Changing a minibinder against a YdhG-like protein

The starting design was a helical minibinder of 74 residues, modelled against a YdhG-like domain-containing protein from Eremococcus coleocola. All the structures here, and all the effects on binding, were computed rather than measured.

Target sequence: MRRGARDLINKYIADQKPEHQEALEQVRQAIEAGLPQFTTTLAYQMPTYRDRKNLIHFSAQSKHIGIYPAAAAIEYFKDQLQDYALSKGTIKIPYDQLVPRHLLTQIAAWTYDHNQ

Starting binder: NKELDELMKLIEQDLDIEKKREIVKLLFIILKRDIKDEEVKDRISDKVMGIVGVDEMGDEEAKEIAREVIKLIN

Co-folded model of the target and the binder:
Amino acid sequence: MRRGARDLINKYIADQKPEHQEALEQVRQAIEAGLPQFTTTLAYQMPTYRDRKNLIHFSAQSKHIGIYPAAAAIEYFKDQLQDYALSKGTIKIPYDQLVPRHLLTQIAAWTYDHNQ
Amino acid sequence: NKELDELMKLIEQDLDIEKKREIVKLLFIILKRDIKDEEVKDRISDKVMGIVGVDEMGDEEAKEIAREVIKLIN
Repeated sequence: MRRGARDLINKYIADQKPEHQEALEQVRQAIEAGLPQFTTTLAYQMPTYRDRKNLIHFSAQSKHIGIYPAAAAIEYFKDQLQDYALSKGTIKIPYDQLVPRHLLTQIAAWTYDHNQ
Repeated sequence: NKELDELMKLIEQDLDIEKKREIVKLLFIILKRDIKDEEVKDRISDKVMGIVGVDEMGDEEAKEIAREVIKLIN
């Protein structure tokens, strides 16, 4: 029942290294659980969730998953992101750490509510 | 390197939103094709996306990132 989470993101994840695919799937599911509605595309060759405009991206990097919500969302959730490397618009989740699924869902929901 | 030449041209101009989008597009083409060091590729990709994700990149940020990539290739 996922809106817009179709063949594009399935193919993107399937093209990544096998050992990274489970973490990427968890990130996808967590983000999509927080978005009431969305379409998908590959902006900058990365999974991108849209509703009227780009809301959040993620990418498979060599050693981590990059999550790119609005910088305001990162600032709002900063105290809950202490275990992760952050920059202005980037959350870095190393493949050898647990995916913070609930937190990512909250971040996606907040991003949706504040970028409409 | 056609994309590198175009990137060098764009950073010499006054930028508008369309030119900045073109710079970002060229940067990802070059990163995927020409940069072999995975740590460098990750760092630049995250820097670009952290700025352009859902926010707008500033003119000097766009030029600075482009110059860094040009230096790595040249």

The binder sat mainly on its third helix. At one end, its Glu38 and Asp42 met the target loop around Ser62. In the middle, its Ser45 hydrogen-bonded to target Gln61, and its Asp46 to target Gln61, His64 and Tyr68. Further along, its Met49 lay among target Tyr44, Met46, His57 and Tyr68. The binder's second helix covered target Tyr44 and Gln45, while in the loop after the third helix, the backbone of binder Gly53 hydrogen-bonded to target His57.

Each mutant was made from the best design so far, called the baseline, and compared with it.

1. G50F/D55L put hydrophobic side chains at Gly50, which grazed target Tyr68 and Lys88 through Thr90 from the third helix, and at Asp55, a loop residue with no steady partner. With these changes, the prediction was looser binding, and the starting design stayed the baseline. No reliable pose emerged. Glycine can let a helix approach a surface closely, so a phenyl ring may have lacked room.

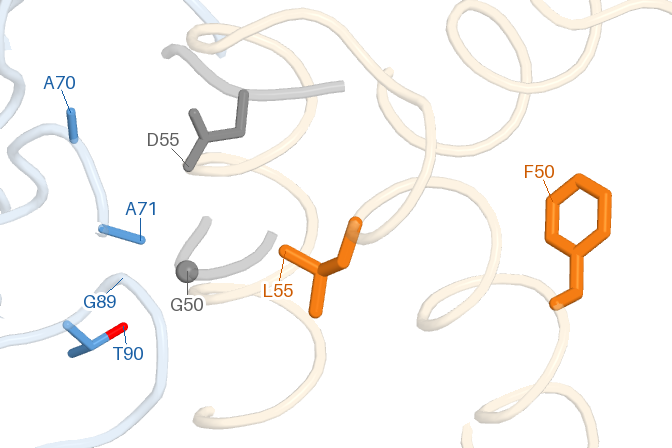
G50F/D55L overlaid near target Ala70, Gly89 and Thr90, with old side chains in gray, new ones in orange and target residues in blue. In every panel, a dashed line is a polar contact in that particular model; only those that persist from model to model count as bonds in the text.

2. D42H/V52I/D55F changed Asp42, which hydrogen-bonded to the side chain and backbone of target Ser62, along with Val52, which rested on target Tyr44, and the free Asp55. Once these were introduced, the design became a far weaker predicted binder and was dropped. It could not be placed with confidence. A histidine ring may have fitted poorly against the target loop, though the other changes could have contributed.

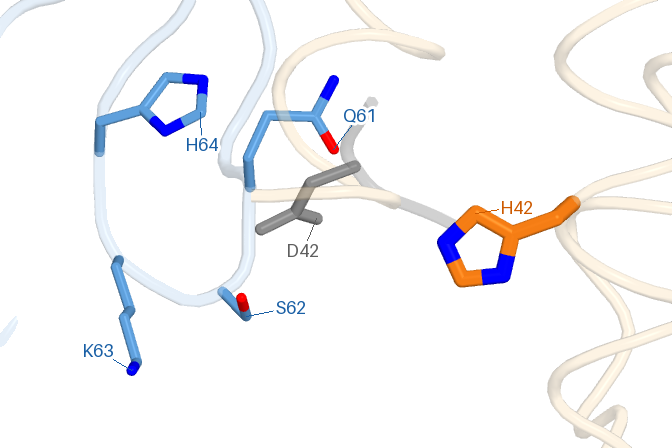
Overlay of D42H beside target Gln61, Ser62, Lys63 and His64.

3. V24E/K32L/D55G altered Asp55 and two residues of the second helix: Val24, which lay against target Tyr44, and Lys32, which hydrogen-bonded to target Gln45. Predicted binding was impaired, so the baseline stood. There was no dependable pose to inspect, but a carboxylate is a poor substitute for valine against an aromatic face, and a leucine side chain cannot make lysine's hydrogen bond. Either might have mattered.

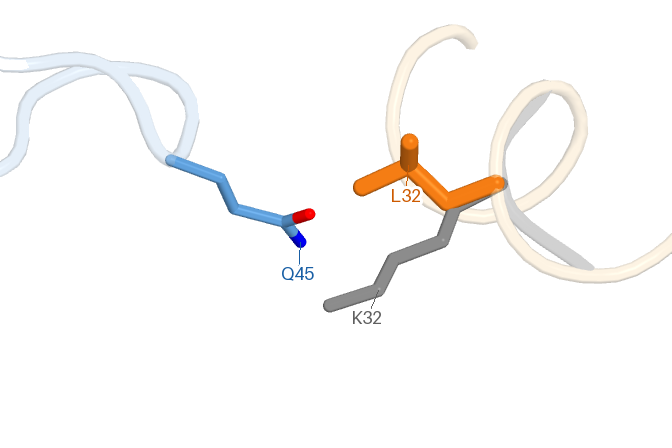
Overlay of K32L next to target Gln45.

4. E38Q/G50N/V54W replaced Glu38, which leaned on target Ser62, the lightly touching Gly50, and loop residue Val54, which met target Leu55 and Ala70. The combination made for a worse binder in the prediction and was not kept. Its placement was uncertain. Crowding from the larger residues at 50 and 54 was one possible cause, and the lost charge at 38 another.

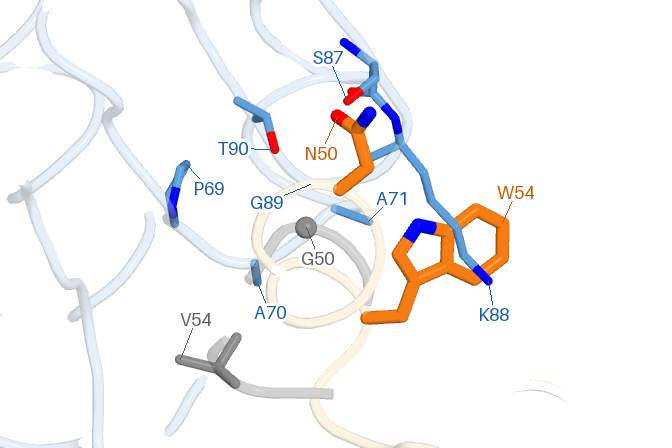
Overlay of V54W/G50N near target Pro69, Ala70, Lys88 and Thr90.

5. D42S/S45T changed neighbours on the third helix, where Asp42 hydrogen-bonded to target Ser62 and Ser45 to target Gln61. With both introduced, what came out was tighter predicted binding, and this mutant became the baseline. Ser42 now hydrogen-bonded to target Gln61 in place of Ser62, and Thr45 packed against that same glutamine. The pair may have suited it by combining a polar partner with the extra surface of threonine's methyl group, but neither change was tested alone.

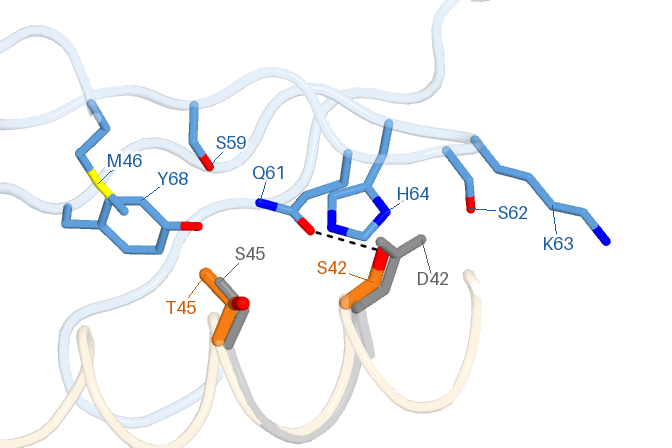
D42S/S45T with target Gln61, Ser62, His64 and Tyr68.

6. S42E/D46V/V52W changed the new Ser42, the Val52 beside target Tyr44, and Asp46, which in this baseline hydrogen-bonded to target His64 and Tyr68 and formed a salt bridge with target Lys92. The design became a much weaker binder in the model and was discarded. No convincing complex was found. Valine cannot supply those polar interactions, and the larger residues at 42 and 52 may have added strain.

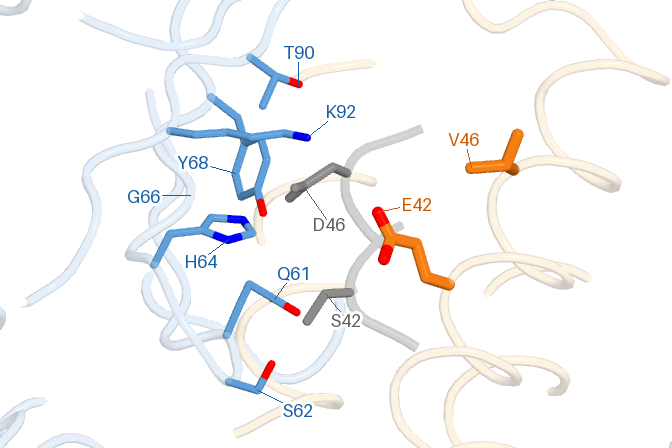
Overlay of D46V/S42E among target Gln61, Ser62, His64, Tyr68 and Lys92.

7. F28W/E38S/K41P replaced Phe28, which reached target Tyr44 from the second helix, Glu38 beside target Ser62, and Lys41, which only brushed target Gln61. Computed binding was severely impaired, leaving the baseline as it was. The pose was unreliable. Proline lacks the backbone hydrogen that a helix needs, so distortion of the third helix was a reasonable suspect.

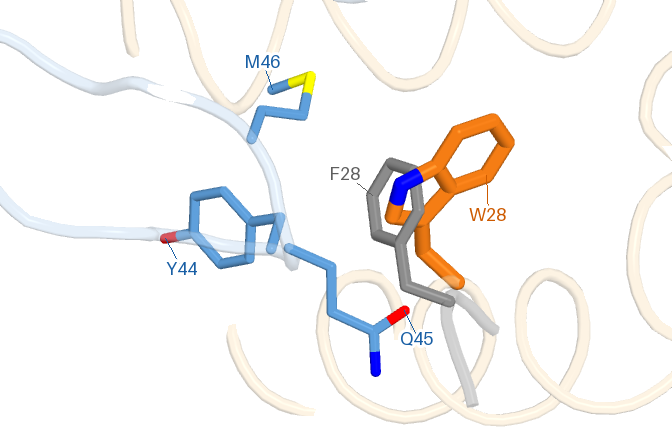
F28W beside target Tyr44, Gln45 and Met46.

8. E38K/D46N removed two acids from the third helix, Glu38 next to target Ser62 and Asp46 paired with target Lys92. This made for a far worse predicted binder, which was set aside without a trustworthy pose. Asparagine keeps roughly the shape of aspartate but not its charge, which suggested that the salt bridge mattered. The charge reversal at 38 could also have been costly.

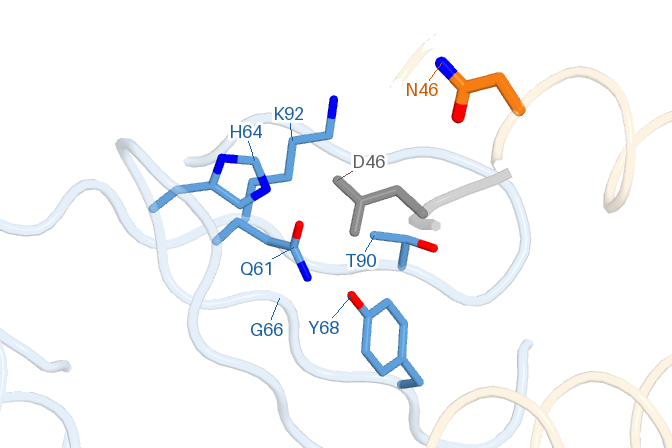
Overlay of D46N among target Gln61, His64, Tyr68 and Lys92.

9. T45Q/E68K lengthened Thr45, which sat against target Gln61, and reversed the charge of binder Glu68, on the fourth helix with no regular target contact. The expected result was looser binding, and neither change was retained. The mutant had no well-defined placement. A long, flexible glutamine may have fitted less neatly than threonine, although an indirect charge effect could not be excluded.

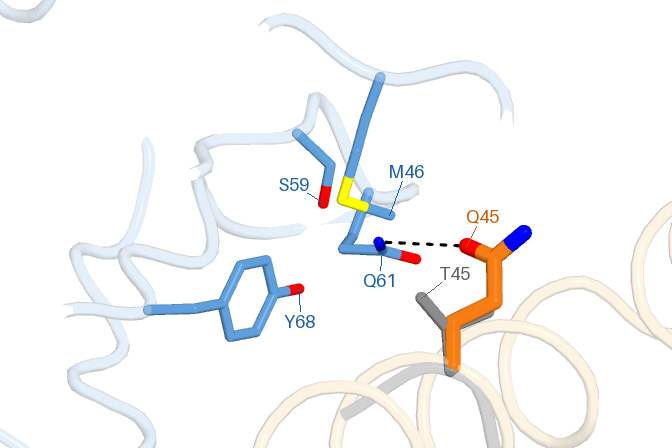
T45Q near target Met46, Ser59, Gln61 and Tyr68.

10. K41R/V54L made conservative changes at Lys41, which skimmed target Gln61, and Val54, which had no lasting contact in this baseline. Once they were in, the design became a tighter predicted binder and took over as the baseline. Arg41 had no steady partner, and Leu54 only grazed target Lys88. Binder Asp46 gained a hydrogen bond to target Thr90 and lost the one to Tyr68, while binder Ser42 lost its bond to target Gln61. These contacts did not explain the gain.

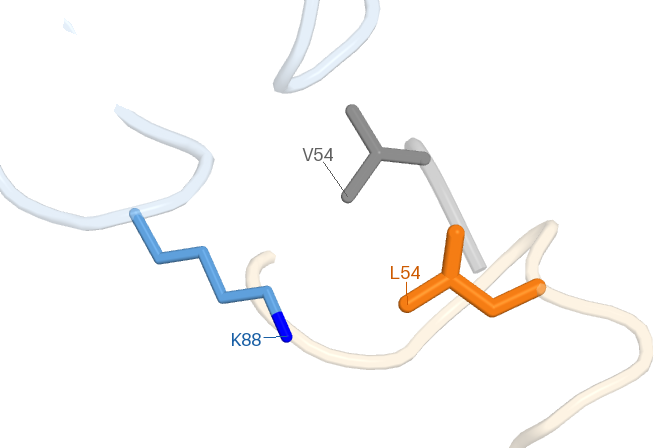
Overlay of V54L near target Lys88.

11. E38K/D46H replaced Glu38, now hydrogen-bonded to target Ser62, and Asp46, which engaged target Thr90 and Lys92. Modelled binding was greatly impaired, and the baseline held. No clear pose was obtained. Histidine is bulkier than aspartate and mostly neutral, so it probably could not stand in opposite the lysine, but its effect was entangled with that of E38K.

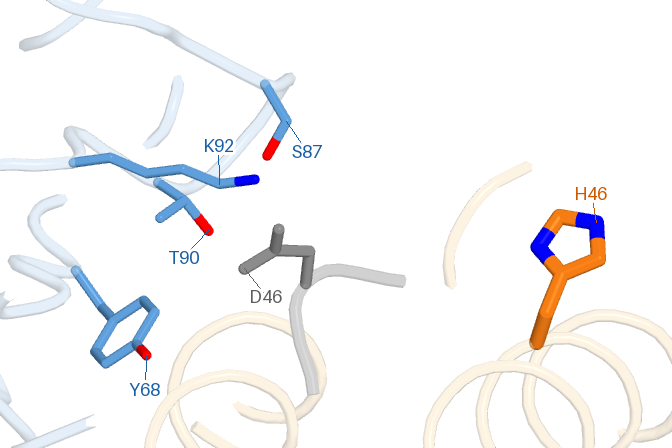
Overlay of D46H near target Tyr68, Thr90 and Lys92.

12. F28R/E38F/D46P changed Phe28, which lay on target Tyr44 and Met46, together with the acids facing target Ser62 and Lys92. It made for a far worse binder by prediction and was rejected. The complex was too uncertain to read. Plausible causes included a charge at a hydrophobic contact, lost polar bonds, and a proline in the middle of the main binding helix.

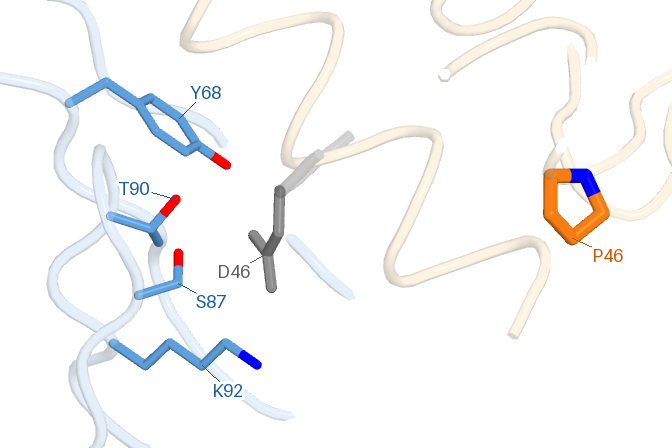
Overlay of D46P with target Tyr68, Ser87, Thr90 and Lys92.

13. S42Y/D46N/M49F ran along the third helix. Ser42 lightly touched target Gln61 and His64, Asp46 paired with target Lys92, and Met49 nestled among target Tyr44, His57 and Tyr68. With these changes the prediction was much looser binding, so none was carried forward. The binder found no settled position. Besides the lost charge, rigid rings may have been hard to accommodate where a small serine and a flexible methionine had been.

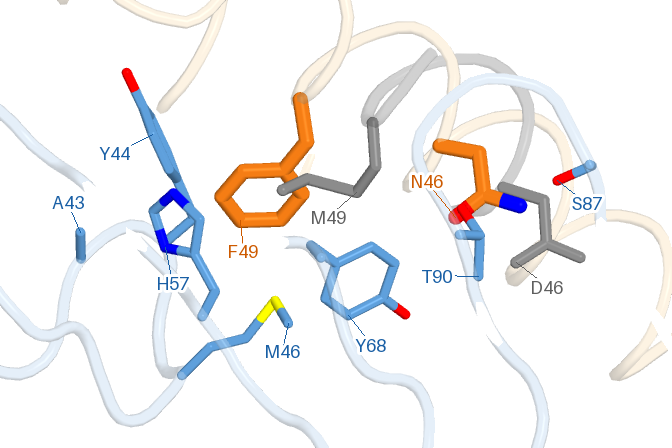
M49F/D46N among target Tyr44, Met46, His57, Tyr68 and Thr90.

14. F28Y/D46A added a hydroxyl to the ring lying on target Tyr44 and Met46, and trimmed the aspartate that bonded to target Thr90 and Lys92. The design became a far weaker binder in the calculation and was dropped, again without a credible pose. Alanine is small and favors helices, so any cost at 46 more likely came from the missing carboxylate than from a clash. The tyrosine's share was unknown.

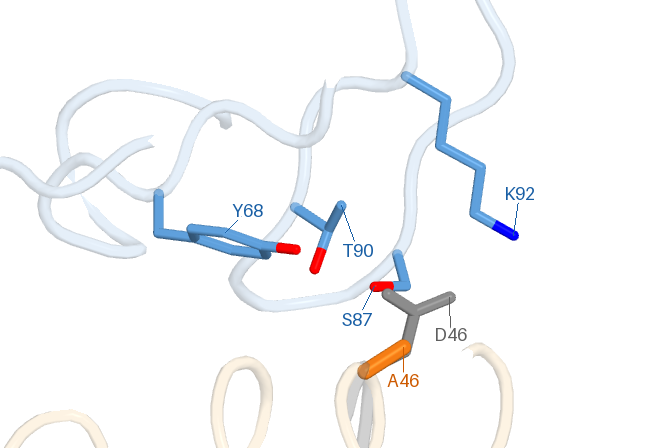
Overlay of D46A beside target Tyr68, Thr90 and Lys92.

15. D46V/G50N changed the same aspartate and Gly50, one turn along, which just reached target Lys88 and Gly89. Predicted binding was heavily impaired, and the baseline remained. With no firm pose to go on, the likely reading was that valine gave up the salt bridge while asparagine took up space where the helix passed close to the target.

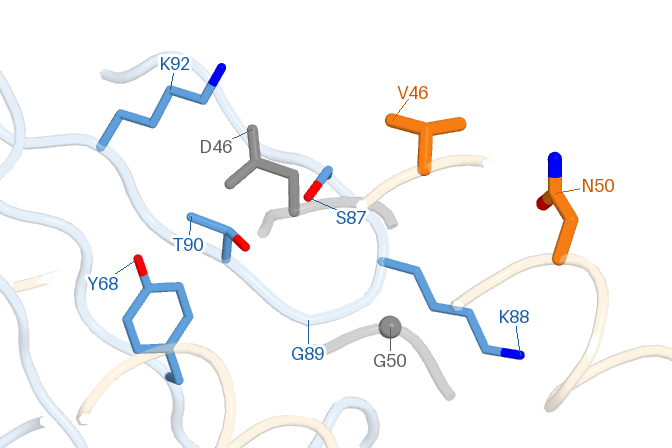
Overlay of D46V/G50N near target Lys88, Gly89, Thr90 and Lys92.

16. F28I/E38D kept each side chain's general character but reduced its size, at Phe28 on target Tyr44 and Met46 and at Glu38, hydrogen-bonded to target Ser62. This made for a worse predicted binder and was not adopted. Ile28 still met target Tyr44 but no longer Met46, and Asp38 touched target Ser62 without the hydrogen bond. The pose shifted, bringing binder Lys25 against target Tyr44 and binder Ser42 and Thr45 onto target Gln61, while binder Asp46 lost its bond to target Thr90. The new contacts apparently did not make up for the shorter reach.

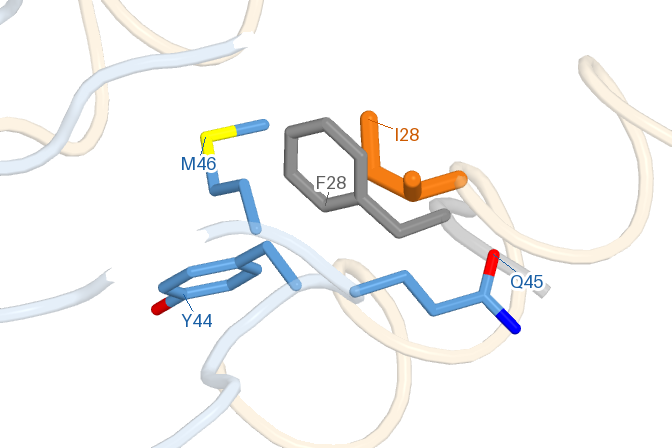
F28I next to target Tyr44, Gln45 and Met46.

17. E18K/D46F changed Glu18, a second-helix residue with no consistent target contact, and Asp46, the partner of target Thr90 and Lys92. What the model showed was far looser binding and no secure pose, so the baseline was kept. Because Glu18 lay outside the contacts, suspicion fell mainly on placing a large hydrophobic ring in the polar site at 46.

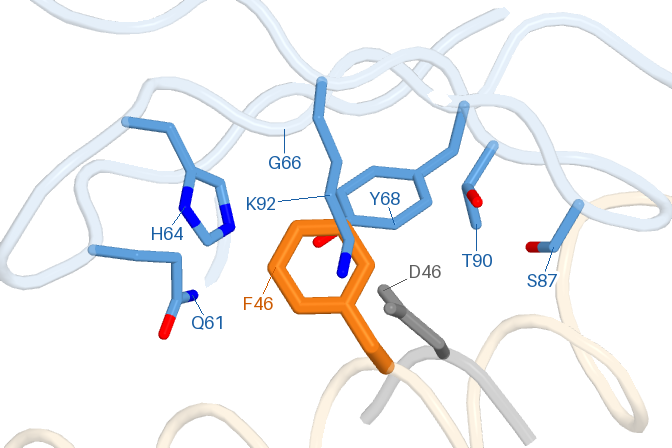
D46F among target Gln61, His64, Tyr68, Thr90 and Lys92.

18. S42L/M49Y/V52Y enlarged Ser42, in slight contact with target Gln61 and His64, Met49, among the target's aromatic rings, and Val52, which now only brushed target Tyr44. The design became a much weaker predicted binder and was discarded. Its pose was unresolved. Asp46 was still present, so added bulk along this face seemed enough to keep the helix from seating.

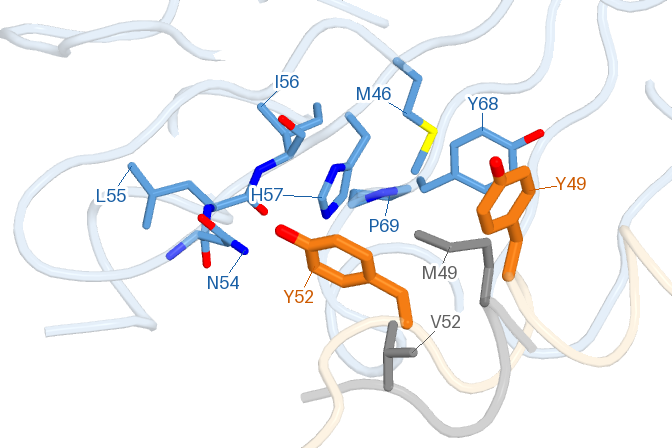
M49Y/V52Y near target Met46, Leu55, His57 and Tyr68.

19. S42D/L54V/D55K restored the starting residues at Ser42 and Leu54, which had only glancing contacts with target Gln61 and His64 and with target Lys88 respectively, and reversed the charge of the unpartnered Asp55. Predicted binding was improved, and this became the baseline. Asp42 again hydrogen-bonded to the side chain and backbone of target Ser62, and Val54 settled against target Asn54, Leu55, Pro69 and Ala70. Binder Phe28 picked up target Gln45, binder Thr45 regained target Gln61, and binder Asp46 traded its hydrogen bond with target Thr90 for one with Gln61. Better seating at both ends of the helix may have accounted for the gain. Lys55 sat near the like charge of target Lys88, so its contacts gave no reason to credit it.

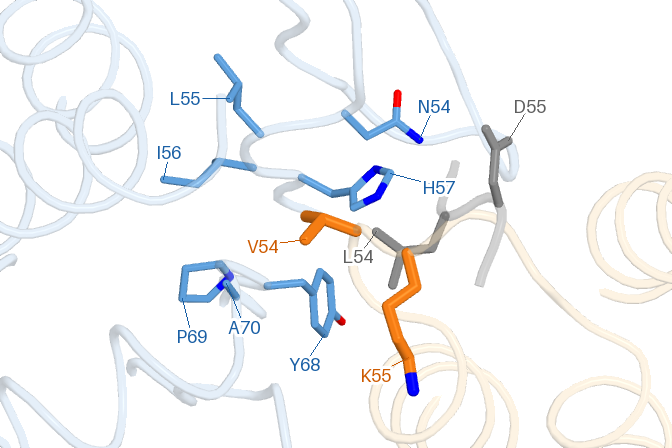
Overlay of L54V/D55K near target Asn54, Leu55, Pro69 and Ala70.

That last mutant was the best design overall. It had a confidently modelled interface and was predicted to be a far better binder than the start, although it differed only by K41R/S45T/D55K.

Final binder: NKELDELMKLIEQDLDIEKKREIVKLLFIILKRDIKDEEVRDRITDKVMGIVGVKEMGDEEAKEIAREVIKLIN

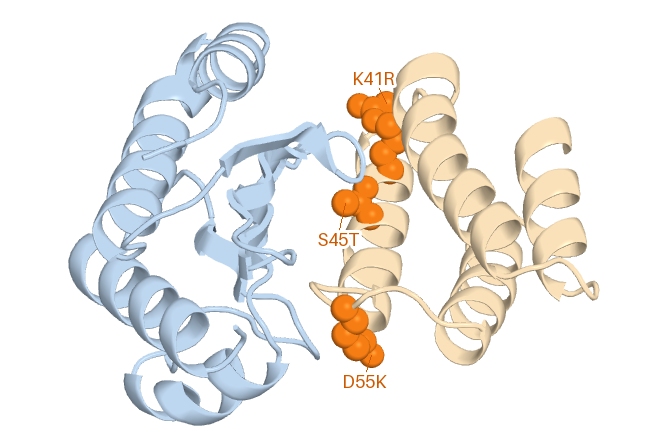
The whole final complex, with the target in pale blue, the binder in pale orange and the side chains that differ from the start as orange spheres.

The predictions most consistently favored an aspartate at binder position 46. In the final model it hydrogen-bonded to target Gln61, His64 and Tyr68 and formed a salt bridge with target Lys92. Every mutant that replaced it fared far worse, although each carried other changes too. Around it, the favored residues were compact: aspartate or serine at 42, threonine at 45 and glycine at 50. Glutamate at 38 was never improved upon, and it ended in a salt bridge with target Lys17.

On the hydrophobic side, the predictions favored keeping the binder's flexible Met49 among the target's rings, with binder Val24, Phe28 and Val52 around target Tyr44 and valine or leucine in the loop at 54. Positions 42 and 54 were changed and then changed back, both times in mutants with better predicted binding, so the best choice there may depend on the neighbours. Binder Arg41 and Lys55 came along with those gains but had no contact that explained a benefit.

Since the changes always came in groups, the things to avoid were patterns and not proven single causes. The predictions went against mutants that removed the carboxylate at 46, reversed the charge at 38, put proline in the third helix, placed charges beside target Tyr44, or added bulk at 42, 49, 50 or 52.